Antibody variants against the FAD assembly factor SdhE

The surface this antibody Fv covers on SdhE, from a Gammaproteobacteria bacterium, is made up of a loop near the N terminus, the helix that follows it, and parts of the neighbouring helices and loops. All the structures and binding effects described here are computed, and none is measured.

Target sequence: MEEDERKARWRSRRGLLELDLILVPFVENCFAGLPERLRRDYLDLLTADDVDAYAWLTSSESAPGRYKRIVDVIKQSVGGDFEKA

Starting design: VH: QVQLVESGGGVVRPGRSLRLSCAASGFTYDIYYDNWVRQAPGKGLEWVAYINSIRGSKFYRDSVKGRFTISRDDSKNTLYLQMNSLRTEDTAVYYCARIEYYYDSSSGTFVYSDVWGLGTTVTVSS VL: DIVMTQSPLSLSVTPGEPASISCRSSQSSENWIADLLLDWYLQKPGHSPQLLIYLLSNRASGVPDRFSGSGSGTEYTLKISRVEAEDVGVYYCMQHQFFPLTFGQGTKLEIK

Predicted complex (target, then binder):
Amino acid sequence: MEEDERKARWRSRRGLLELDLILVPFVENCFAGLPERLRRDYLDLLTADDVDAYAWLTSSESAPGRYKRIVDVIKQSVGGDFEKA
Amino acid sequence: QVQLVESGGGVVRPGRSLRLSCAASGFTYDIYYDNWVRQAPGKGLEWVAYINSIRGSKFYRDSVKGRFTISRDDSKNTLYLQMNSLRTEDTAVYYCARIEYYYDSSSGTFVYSDVWGLGTTVTVSS
Amino acid sequence: DIVMTQSPLSLSVTPGEPASISCRSSQSSENWIADLLLDWYLQKPGHSPQLLIYLLSNRASGVPDRFSGSGSGTEYTLKISRVEAEDVGVYYCMQHQFFPLTFGQGTKLEIK
């Protein structure tokens, strides 16, 4: 398991269940398949405060520009009823 | 055997303070969240406060914000609820509850288990 | 706050017969996030609550398969296919999609 993947798996477990329900499945199922830029963006997102990250991922607030792309990717992976191709 | 035991309840007048404790034993998982849930006499369940295990994020119902503080002392395996400025509507049995969970990648689902204490009674009356 | 409204508030059932309890939310959670994070609890007489169903339809460990949960949008249902004497108590739905976490009012189940 690559170093970035180990970090992502460990850091995706926030202990806030509502956020873990989004991030843990994403890191388990999607992270390894991301382009390197998006993997770095994900690790950067994990440095954000939990309340802010949850607000962005639930769209109650807009994500900052540096997180917008990875937040959009995560939202597309969650709740498989949007945007399945 | 996993167990949660509450203590610190009592009878107090409005405006006073109490500190509830919830001693945890037998737990082996690192990822969980704890709640205080209360039940007024003859009434239903009401969530009061939440704290998670990893980042210590805290949330409160509006009616207790600014008056109650949830905290955890990991060295003592104890959850606390500091209750200040108590009101008669705070009268209830207070339960602590722990939800442990993990993601099962083979099934693609989360698996939960819960543990509740037996409750401690808080009575706020003149 | 998301208000959870249970129906009925009281239910009297002959042993062996089915029971159904509904829970209605004041907000839908069908958007881009998973279904409403909804759990069911049972509080037996003289006991603390215990988890029955988590995340709509998953039975907690040790819960018999006569209990099932379902729902979407604003309407959620707990079904008991054959009620037994040990099923007496008060049933609560609880949502944890948004803080504050909220319970329904409870449904008391009694044996007729």

Residues are numbered sequentially along each chain, without an antibody numbering scheme. Antibody residues are marked heavy or light, and the rest belong to SdhE. Each candidate is made from the best design so far and compared with it.

Candidate 1 changes light isoleucine 33 to alanine, in CDR-L1. The starting design has no reliable placement on SdhE, so the isoleucine has no contacts to describe. The change is expected to make little difference. The placement remains uncertain with the shorter side chain, and the isoleucine stays.

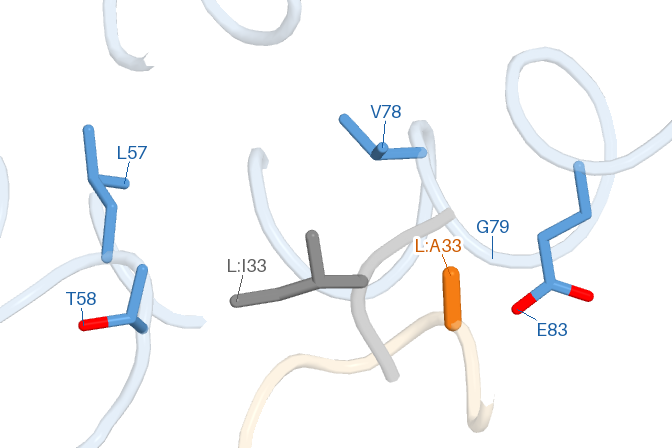
Light isoleucine 33 to alanine near SdhE Leu57, Thr58 and Val78, with the old side chain gray, the new one orange and target residues blue. These views use one predicted model apiece and draw its polar contacts as dashes; the text follows the consensus of the predictions, so the two can differ.

Candidate 2 changes light leucine 55 to histidine, in CDR-L2, again with no dependable contacts for the old residue. This is expected to help a great deal, and it becomes the best design so far. The antibody now takes a defined position, with light His55 against SdhE Leu21. A flat, partly polar ring may suit the edge of this hydrophobic patch, though that contact hardly explains so large a gain.

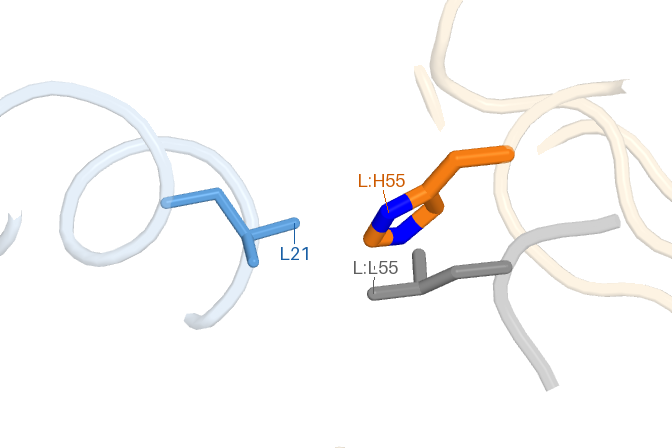
Light leucine 55 to histidine, beside SdhE Leu21.

Candidate 3 changes heavy tyrosine 33 to glutamate and light isoleucine 33 to leucine. The tyrosine, in CDR-H1, lies against SdhE Gly15, Leu16, Leu17 and Asp20 and hydrogen bonds to Asp20. The isoleucine touches Ile22, Thr58 and Val78. The pair is expected to hurt badly, and no convincing complex forms. Replacing a ring with a negative charge near Asp20 is a plausible cause, but this candidate cannot separate the two changes.

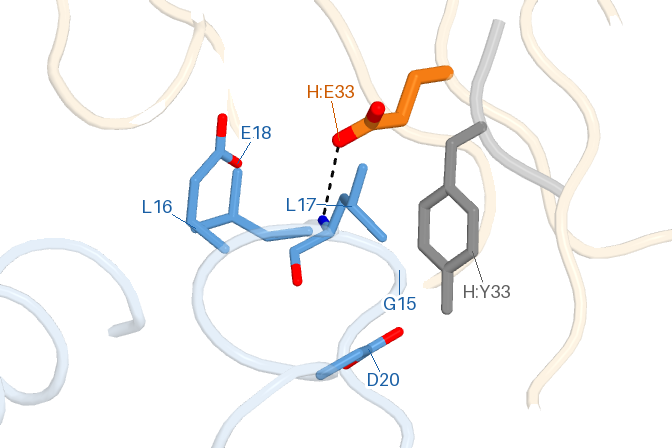
Heavy tyrosine 33 to glutamate, with SdhE Gly15 through Glu18 and Asp20.

Candidate 4 changes heavy tyrosine 112 to leucine, in CDR-H3, where the ring rests on SdhE Leu17 and Leu21. This single change is expected to hurt severely. The antibody loses its defined position, perhaps because the smaller side chain cannot span both target leucines in this arrangement.

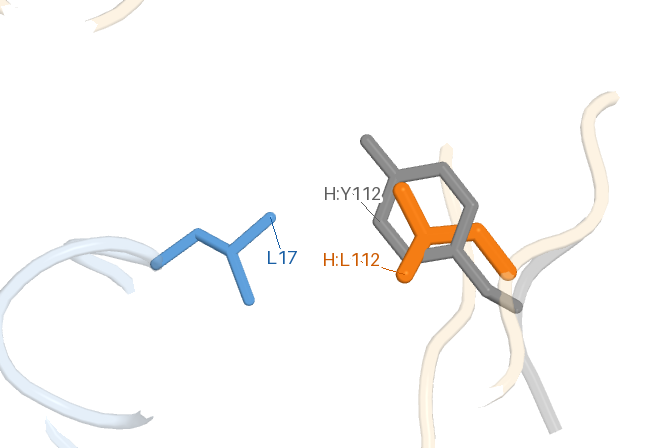
Heavy tyrosine 112 to leucine near SdhE Leu17, with the old binder laid onto the new pose.

Candidate 5 changes heavy asparagine 52 to tryptophan, heavy tyrosine 101 to glutamate and light phenylalanine 98 to arginine. The asparagine, in CDR-H2, hydrogen bonds to the backbone of SdhE Arg14 and touches Gly15. The tyrosine, in CDR-H3, covers Leu17, Leu21 and Pro25, and the phenylalanine, in CDR-L3, meets Tyr54. Together they are expected to hurt greatly, leaving no trustworthy placement. Two aromatic contacts become charges and a small polar residue becomes bulky, so any of the three could be responsible.

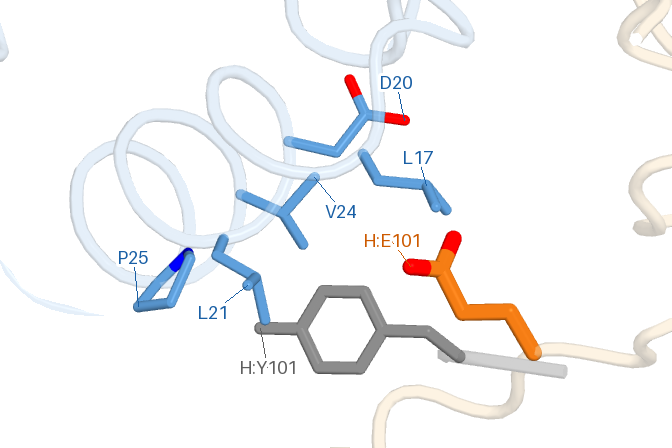
Heavy tyrosine 101 to glutamate, with SdhE Leu17, Asp20, Leu21 and Pro25.

Candidate 6 changes heavy isoleucine 31 to valine and heavy phenylalanine 110 to methionine. The first, in CDR-H1, touches SdhE Arg13, and the second, in CDR-H3, lies on Val24, Pro25 and Glu28. Although both stay hydrophobic, they are expected to hurt a lot, and the binding position becomes uncertain. Flexible methionine may be a poor substitute for a flat ring on the helix, but the valine could also contribute.

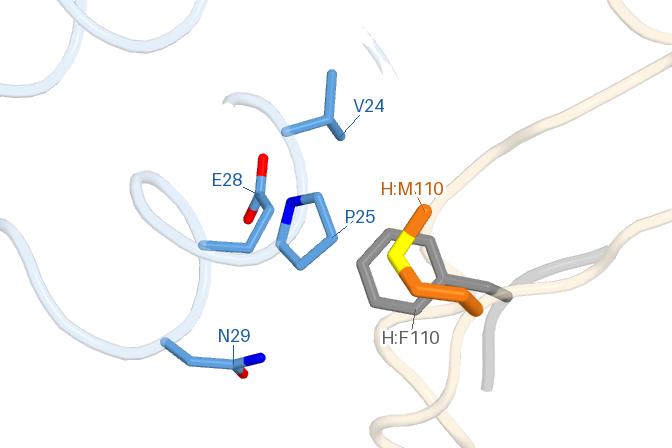
Heavy phenylalanine 110 to methionine, with SdhE Val24, Pro25, Glu28 and Asn29.

Candidate 7 changes heavy tyrosine 33 to threonine, heavy isoleucine 54 to leucine and heavy tyrosine 101 to serine. Both tyrosines contact SdhE Leu17 and its neighbours, while the isoleucine, in CDR-H2, runs along Arg13, Arg14 and Gly15. The set is expected to hurt heavily. No reliable complex remains, possibly because two small side chains leave much of the surface around Leu17 uncovered.

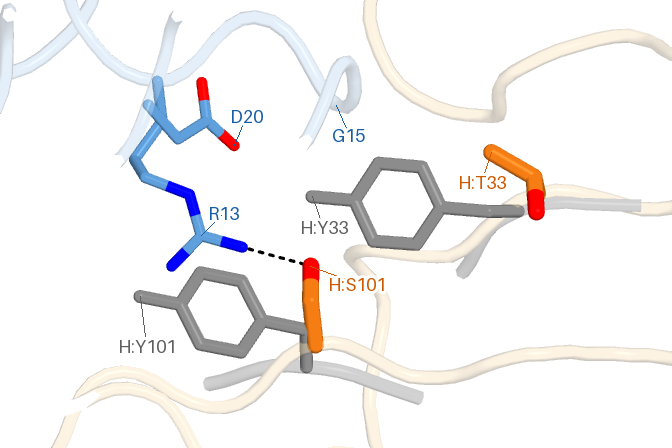
Heavy tyrosine 101 to serine and heavy tyrosine 33 to threonine near SdhE Arg13, Gly15 and Asp20, with the old binder overlaid on the new pose.

Candidate 8 changes heavy asparagine 52 to threonine and light tryptophan 32 to valine. The asparagine bonds to the SdhE Arg14 backbone, and the tryptophan, in CDR-L1, only grazes Thr58 and Phe82. These changes are expected to hurt. Heavy Thr52 touches Gly15 and Leu16, and light Val32 touches Gly79. Heavy Tyr50 trades its hydrogen bond to Gly15 for bonds to Leu17 and Glu18, and heavy Ser53 gains a backbone bond to Gly15. Meanwhile heavy Arg55 leaves Arg14, and light Gln97 loses a hydrogen bond to Tyr54. The new contacts apparently do not repay the losses.

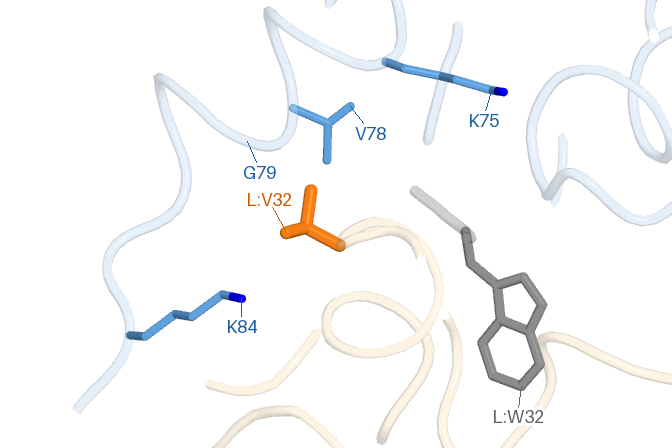
Light tryptophan 32 to valine near SdhE Lys75, Val78 and Gly79, with the old binder superposed on the new pose.

Candidate 9 changes only heavy tyrosine 33 to glutamate, replacing the ring that covers SdhE Gly15 through Leu17 and bonds to Asp20. It is expected to hurt sharply, with no settled position for the antibody. This change is therefore enough to account for candidate 3. With the rest of the antibody as it stands, glutamate seems unable to make up for the lost packing and hydrogen bond.

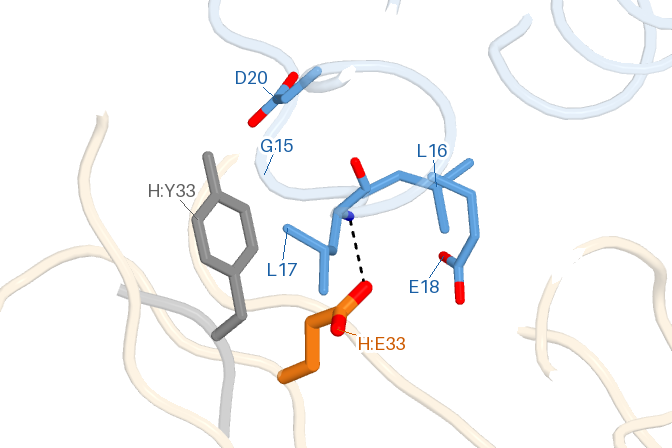
Heavy tyrosine 33 to glutamate, beside SdhE Gly15, Leu17, Glu18 and Asp20.

Candidate 10 changes heavy tyrosine 33 to glutamine and heavy isoleucine 54 to lysine. Between them, the old residues cover SdhE Arg13 through Leu17, plus Asp20. The combination is expected to hurt greatly and gives no dependable placement. Glutamine is neutral but still lacks the ring, and lysine may be repelled by Arg13 and Arg14.

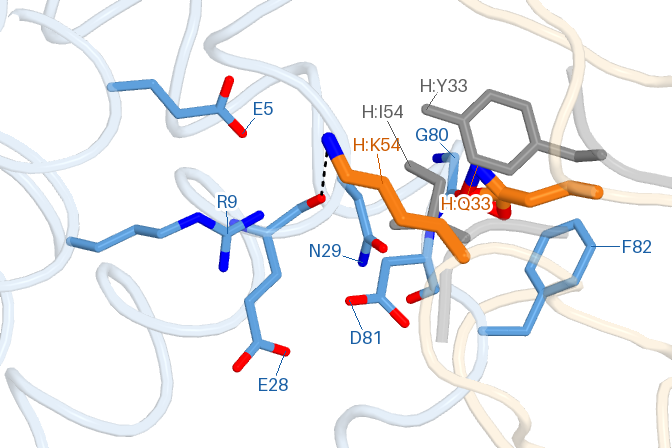
Heavy tyrosine 33 to glutamine and heavy isoleucine 54 to lysine near SdhE Arg9, Glu28 and Asp81, with the old binder laid onto the new pose.

Candidate 11 changes heavy tyrosine 33 to glutamate, heavy isoleucine 54 to lysine and light isoleucine 33 to leucine. The heavy residues meet SdhE around Gly15, and the light residue touches Ile22, Thr58 and Val78. This is expected to hurt badly. The antibody sits differently, with heavy Glu33 forming salt bridges to Arg6 and Arg9, heavy Lys54 brushing Glu28 and Asn29, and light Leu33 on Lys7 and Leu43. Salt bridges in a model are not in themselves evidence of a better design.

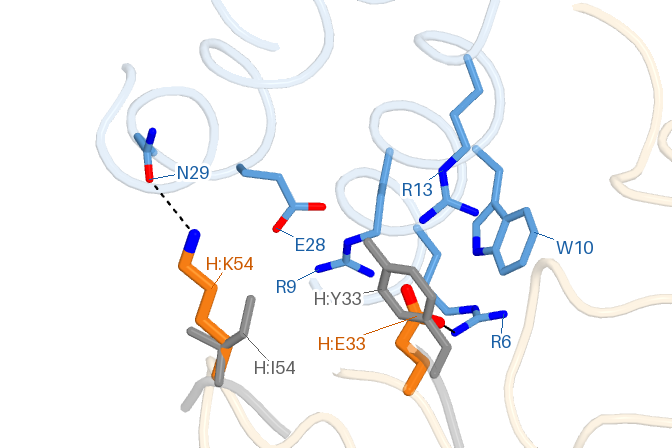
Heavy tyrosine 33 to glutamate and heavy isoleucine 54 to lysine near SdhE Arg6, Arg9, Glu28 and Asn29, with the old binder overlaid on the new pose.

Candidate 12 changes heavy tyrosine 33 to tryptophan, light isoleucine 33 to methionine and light leucine 101 to arginine. The tyrosine bonds to SdhE Asp20, the isoleucine sits by Ile22, and the leucine, in CDR-L3, just reaches Glu18. The three are expected to hurt severely. No clear complex emerges, so crowding by the larger or longer side chains is only a guess.

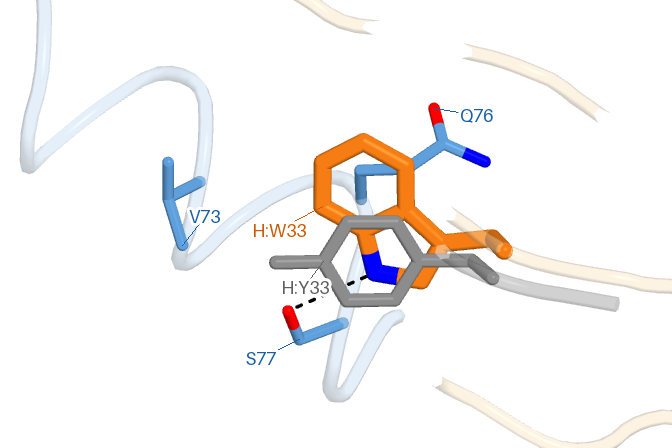
Heavy tyrosine 33 to tryptophan near SdhE Val73, Gln76 and Ser77, with the old binder superposed on the new pose.

Candidate 13 changes heavy tyrosine 101 to glutamate and light phenylalanine 98 to tryptophan. The tyrosine covers SdhE Leu17, Leu21 and Pro25, and the phenylalanine contacts Tyr54. They are expected to hurt a great deal, and the placement is again unreliable. As in candidate 5, a carboxylate facing hydrophobic residues near Asp20 is suspect, though it is never tested alone.

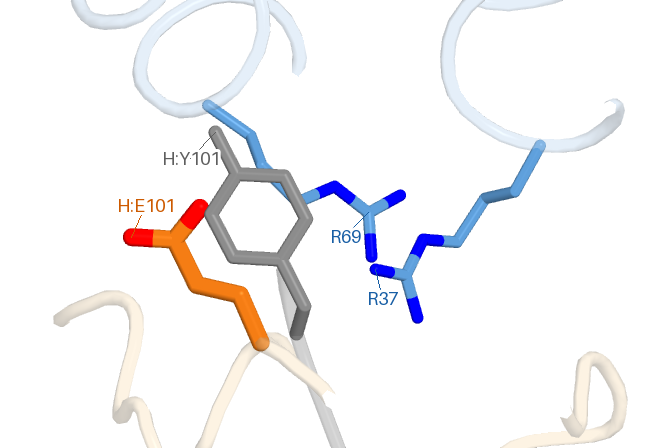
Heavy tyrosine 101 to glutamate near SdhE Arg37 and Arg69, with the old binder laid onto the new pose.

Candidate 14 changes heavy isoleucine 31 to threonine and heavy tyrosine 33 to glutamate. The isoleucine leans on SdhE Arg13, and the tyrosine covers Gly15 through Leu17 and bonds to Asp20. This pair is expected to help, and both changes join light His55 in the best design so far.

The antibody shifts. Heavy Thr31 hydrogen bonds to Arg13, and heavy Glu33 touches Leu17 and bonds to its backbone, despite the like charge of Glu18 nearby. Heavy Tyr101 takes over the bond to Asp20 and adds one to the Gly15 backbone, while heavy Asn52 moves its bond from the backbone of Arg14 to that of Gly15. Heavy Phe59 loses contact with Leu16, and heavy Ile99 with Leu17. Only the threonine separates this from candidate 9, so it is what makes the glutamate acceptable, probably by favoring the shifted position. Its effect without the glutamate is unknown.

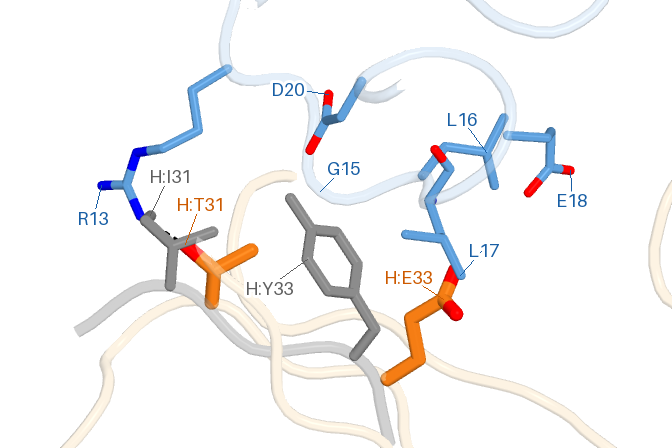
Heavy tyrosine 33 to glutamate and heavy isoleucine 31 to threonine, with SdhE Arg13, Leu17, Glu18 and Asp20.

Candidate 15 changes light isoleucine 33 to lysine and light phenylalanine 98 to threonine. The isoleucine now rests on SdhE Thr58, Lys75 and Val78, and the phenylalanine on Tyr54. The changes are expected to hurt. The antibody moves, and neither new residue keeps a steady contact. Light Trp32 gains packing on Thr58 and light His96 bonds to Glu18, but these seem too little to replace the lost hydrophobic contacts.

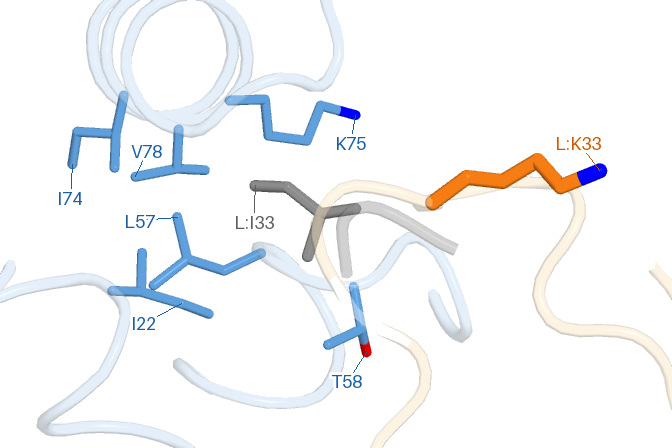
Light isoleucine 33 to lysine, with SdhE Ile22, Thr58, Lys75 and Val78.

Candidate 16 changes heavy tyrosine 101 to arginine, light asparagine 31 to tyrosine and light glutamine 97 to valine. The tyrosine bonds to SdhE Asp20 and the backbones of Gly15 and Leu17. The asparagine has no consistent contact, and the glutamine bonds to Tyr54 through both side chain and backbone. This set is expected to hurt. In a shifted pose, heavy Arg101 forms a salt bridge with Asp20 and keeps the Gly15 bond, but loses the one to Leu17. Light Tyr31 meets Thr58, and light Val97 retains only the backbone bond. Heavy Asn52, Tyr103 and Phe110 also lose contacts, which suggests that the salt bridge does not offset the wider disruption.

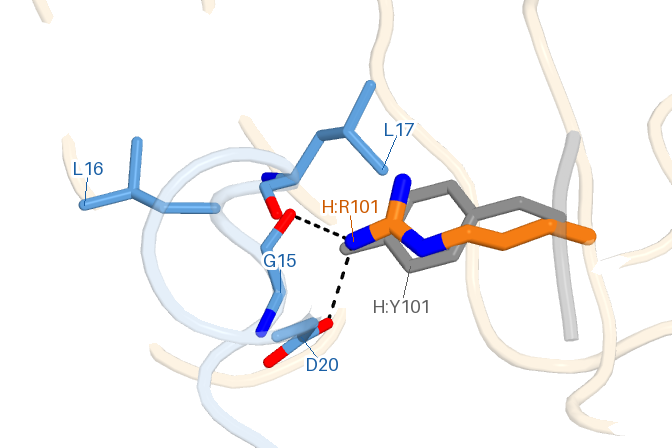
Heavy tyrosine 101 to arginine, with SdhE Gly15, Leu16, Leu17 and Asp20.

Candidate 17 changes heavy tyrosine 112 to leucine, light isoleucine 33 to leucine and light histidine 55 back to leucine. Here the tyrosine touches only SdhE Leu17, the isoleucine contacts Thr58, Lys75 and Val78, and the histidine scarcely reaches Leu17 and Leu21. The trio is expected to help and becomes the best design so far. Heavy Leu112 keeps the Leu17 contact, light Leu33 turns to Ile22, light Leu55 settles on Leu21, and light His96 gains a hydrogen bond to Glu18. No single change can take the credit. The contrast with candidates 2 and 4 may reflect the shift in candidate 14, after which neither old ring sits firmly on Leu21.

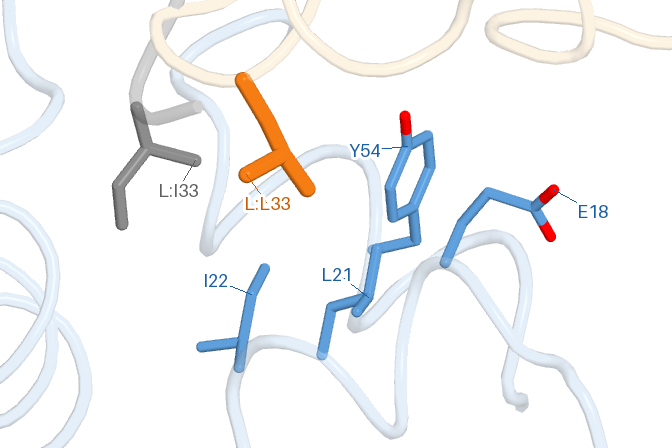
Light isoleucine 33 to leucine near SdhE Glu18, Leu21, Ile22 and Tyr54, with the old binder overlaid on the new pose.

Candidate 18 changes heavy phenylalanine 110 to isoleucine, light asparagine 31 to lysine and light glutamine 97 to leucine. The phenylalanine spans SdhE Asp20, Leu21, Val24 and Pro25. The asparagine now bonds to Tyr54 and touches Thr58, and the glutamine's backbone also bonds to Tyr54. These are expected to hurt greatly, and the complex is no longer well defined. Weakening the helix contact and the Tyr54 region at once is a likely cause.

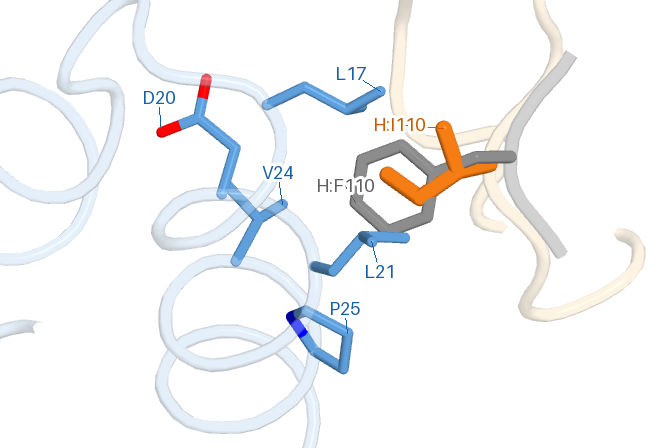
Heavy phenylalanine 110 to isoleucine, with SdhE Asp20, Leu21, Val24 and Pro25.

The best design overall is candidate 17, which has a confidently modelled interface and is predicted to be far better than the start. It carries heavy Thr31, Glu33 and Leu112 and light Leu33, with light position 55 back at its original leucine.

Final design: VH: QVQLVESGGGVVRPGRSLRLSCAASGFTYDTYEDNWVRQAPGKGLEWVAYINSIRGSKFYRDSVKGRFTISRDDSKNTLYLQMNSLRTEDTAVYYCARIEYYYDSSSGTFVLSDVWGLGTTVTVSS VL: DIVMTQSPLSLSVTPGEPASISCRSSQSSENWLADLLLDWYLQKPGHSPQLLIYLLSNRASGVPDRFSGSGSGTEYTLKISRVEAEDVGVYYCMQHQFFPLTFGQGTKLEIK

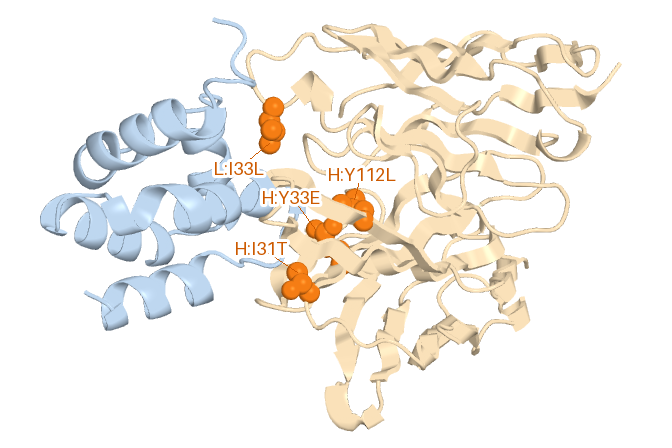
The whole final complex, with SdhE pale blue, the antibody pale orange and side chains that differ from the start as orange spheres.

The predictions favor a binder that meets the SdhE stretch from Arg13 to Asp20 with well-placed polar groups. Heavy Asp30 and Thr31 engage Arg13, heavy Tyr50 and Asn52 bond to the Gly15 backbone, and heavy Glu33 bonds to the Leu17 backbone. Heavy Tyr101 combines packing with bonds to both backbone and Asp20, and every candidate that replaces it fares worse, though always alongside other changes.

The exposed hydrophobic residues on the helix favor nonpolar partners: leucines at heavy 112, light 55 and light 33 for Leu17, Leu21 and Ile22, and the rings of heavy Tyr103 and Phe110 over Val24 and Pro25. On the flanks, heavy Ile54 covers Arg14 and Gly15, light Trp32 reaches Thr58 and Phe82, and light Asn31 and Gln97 hydrogen bond to Tyr54.

The predictions argue against putting charges at heavy 54, heavy 101 or light 33, and against giving up the ring at heavy 110, although that evidence comes from combined changes. They also argue against judging a position in isolation, since heavy Glu33 is favored only with heavy Thr31, and heavy Leu112 only in the shifted interface alongside the two light chain leucines.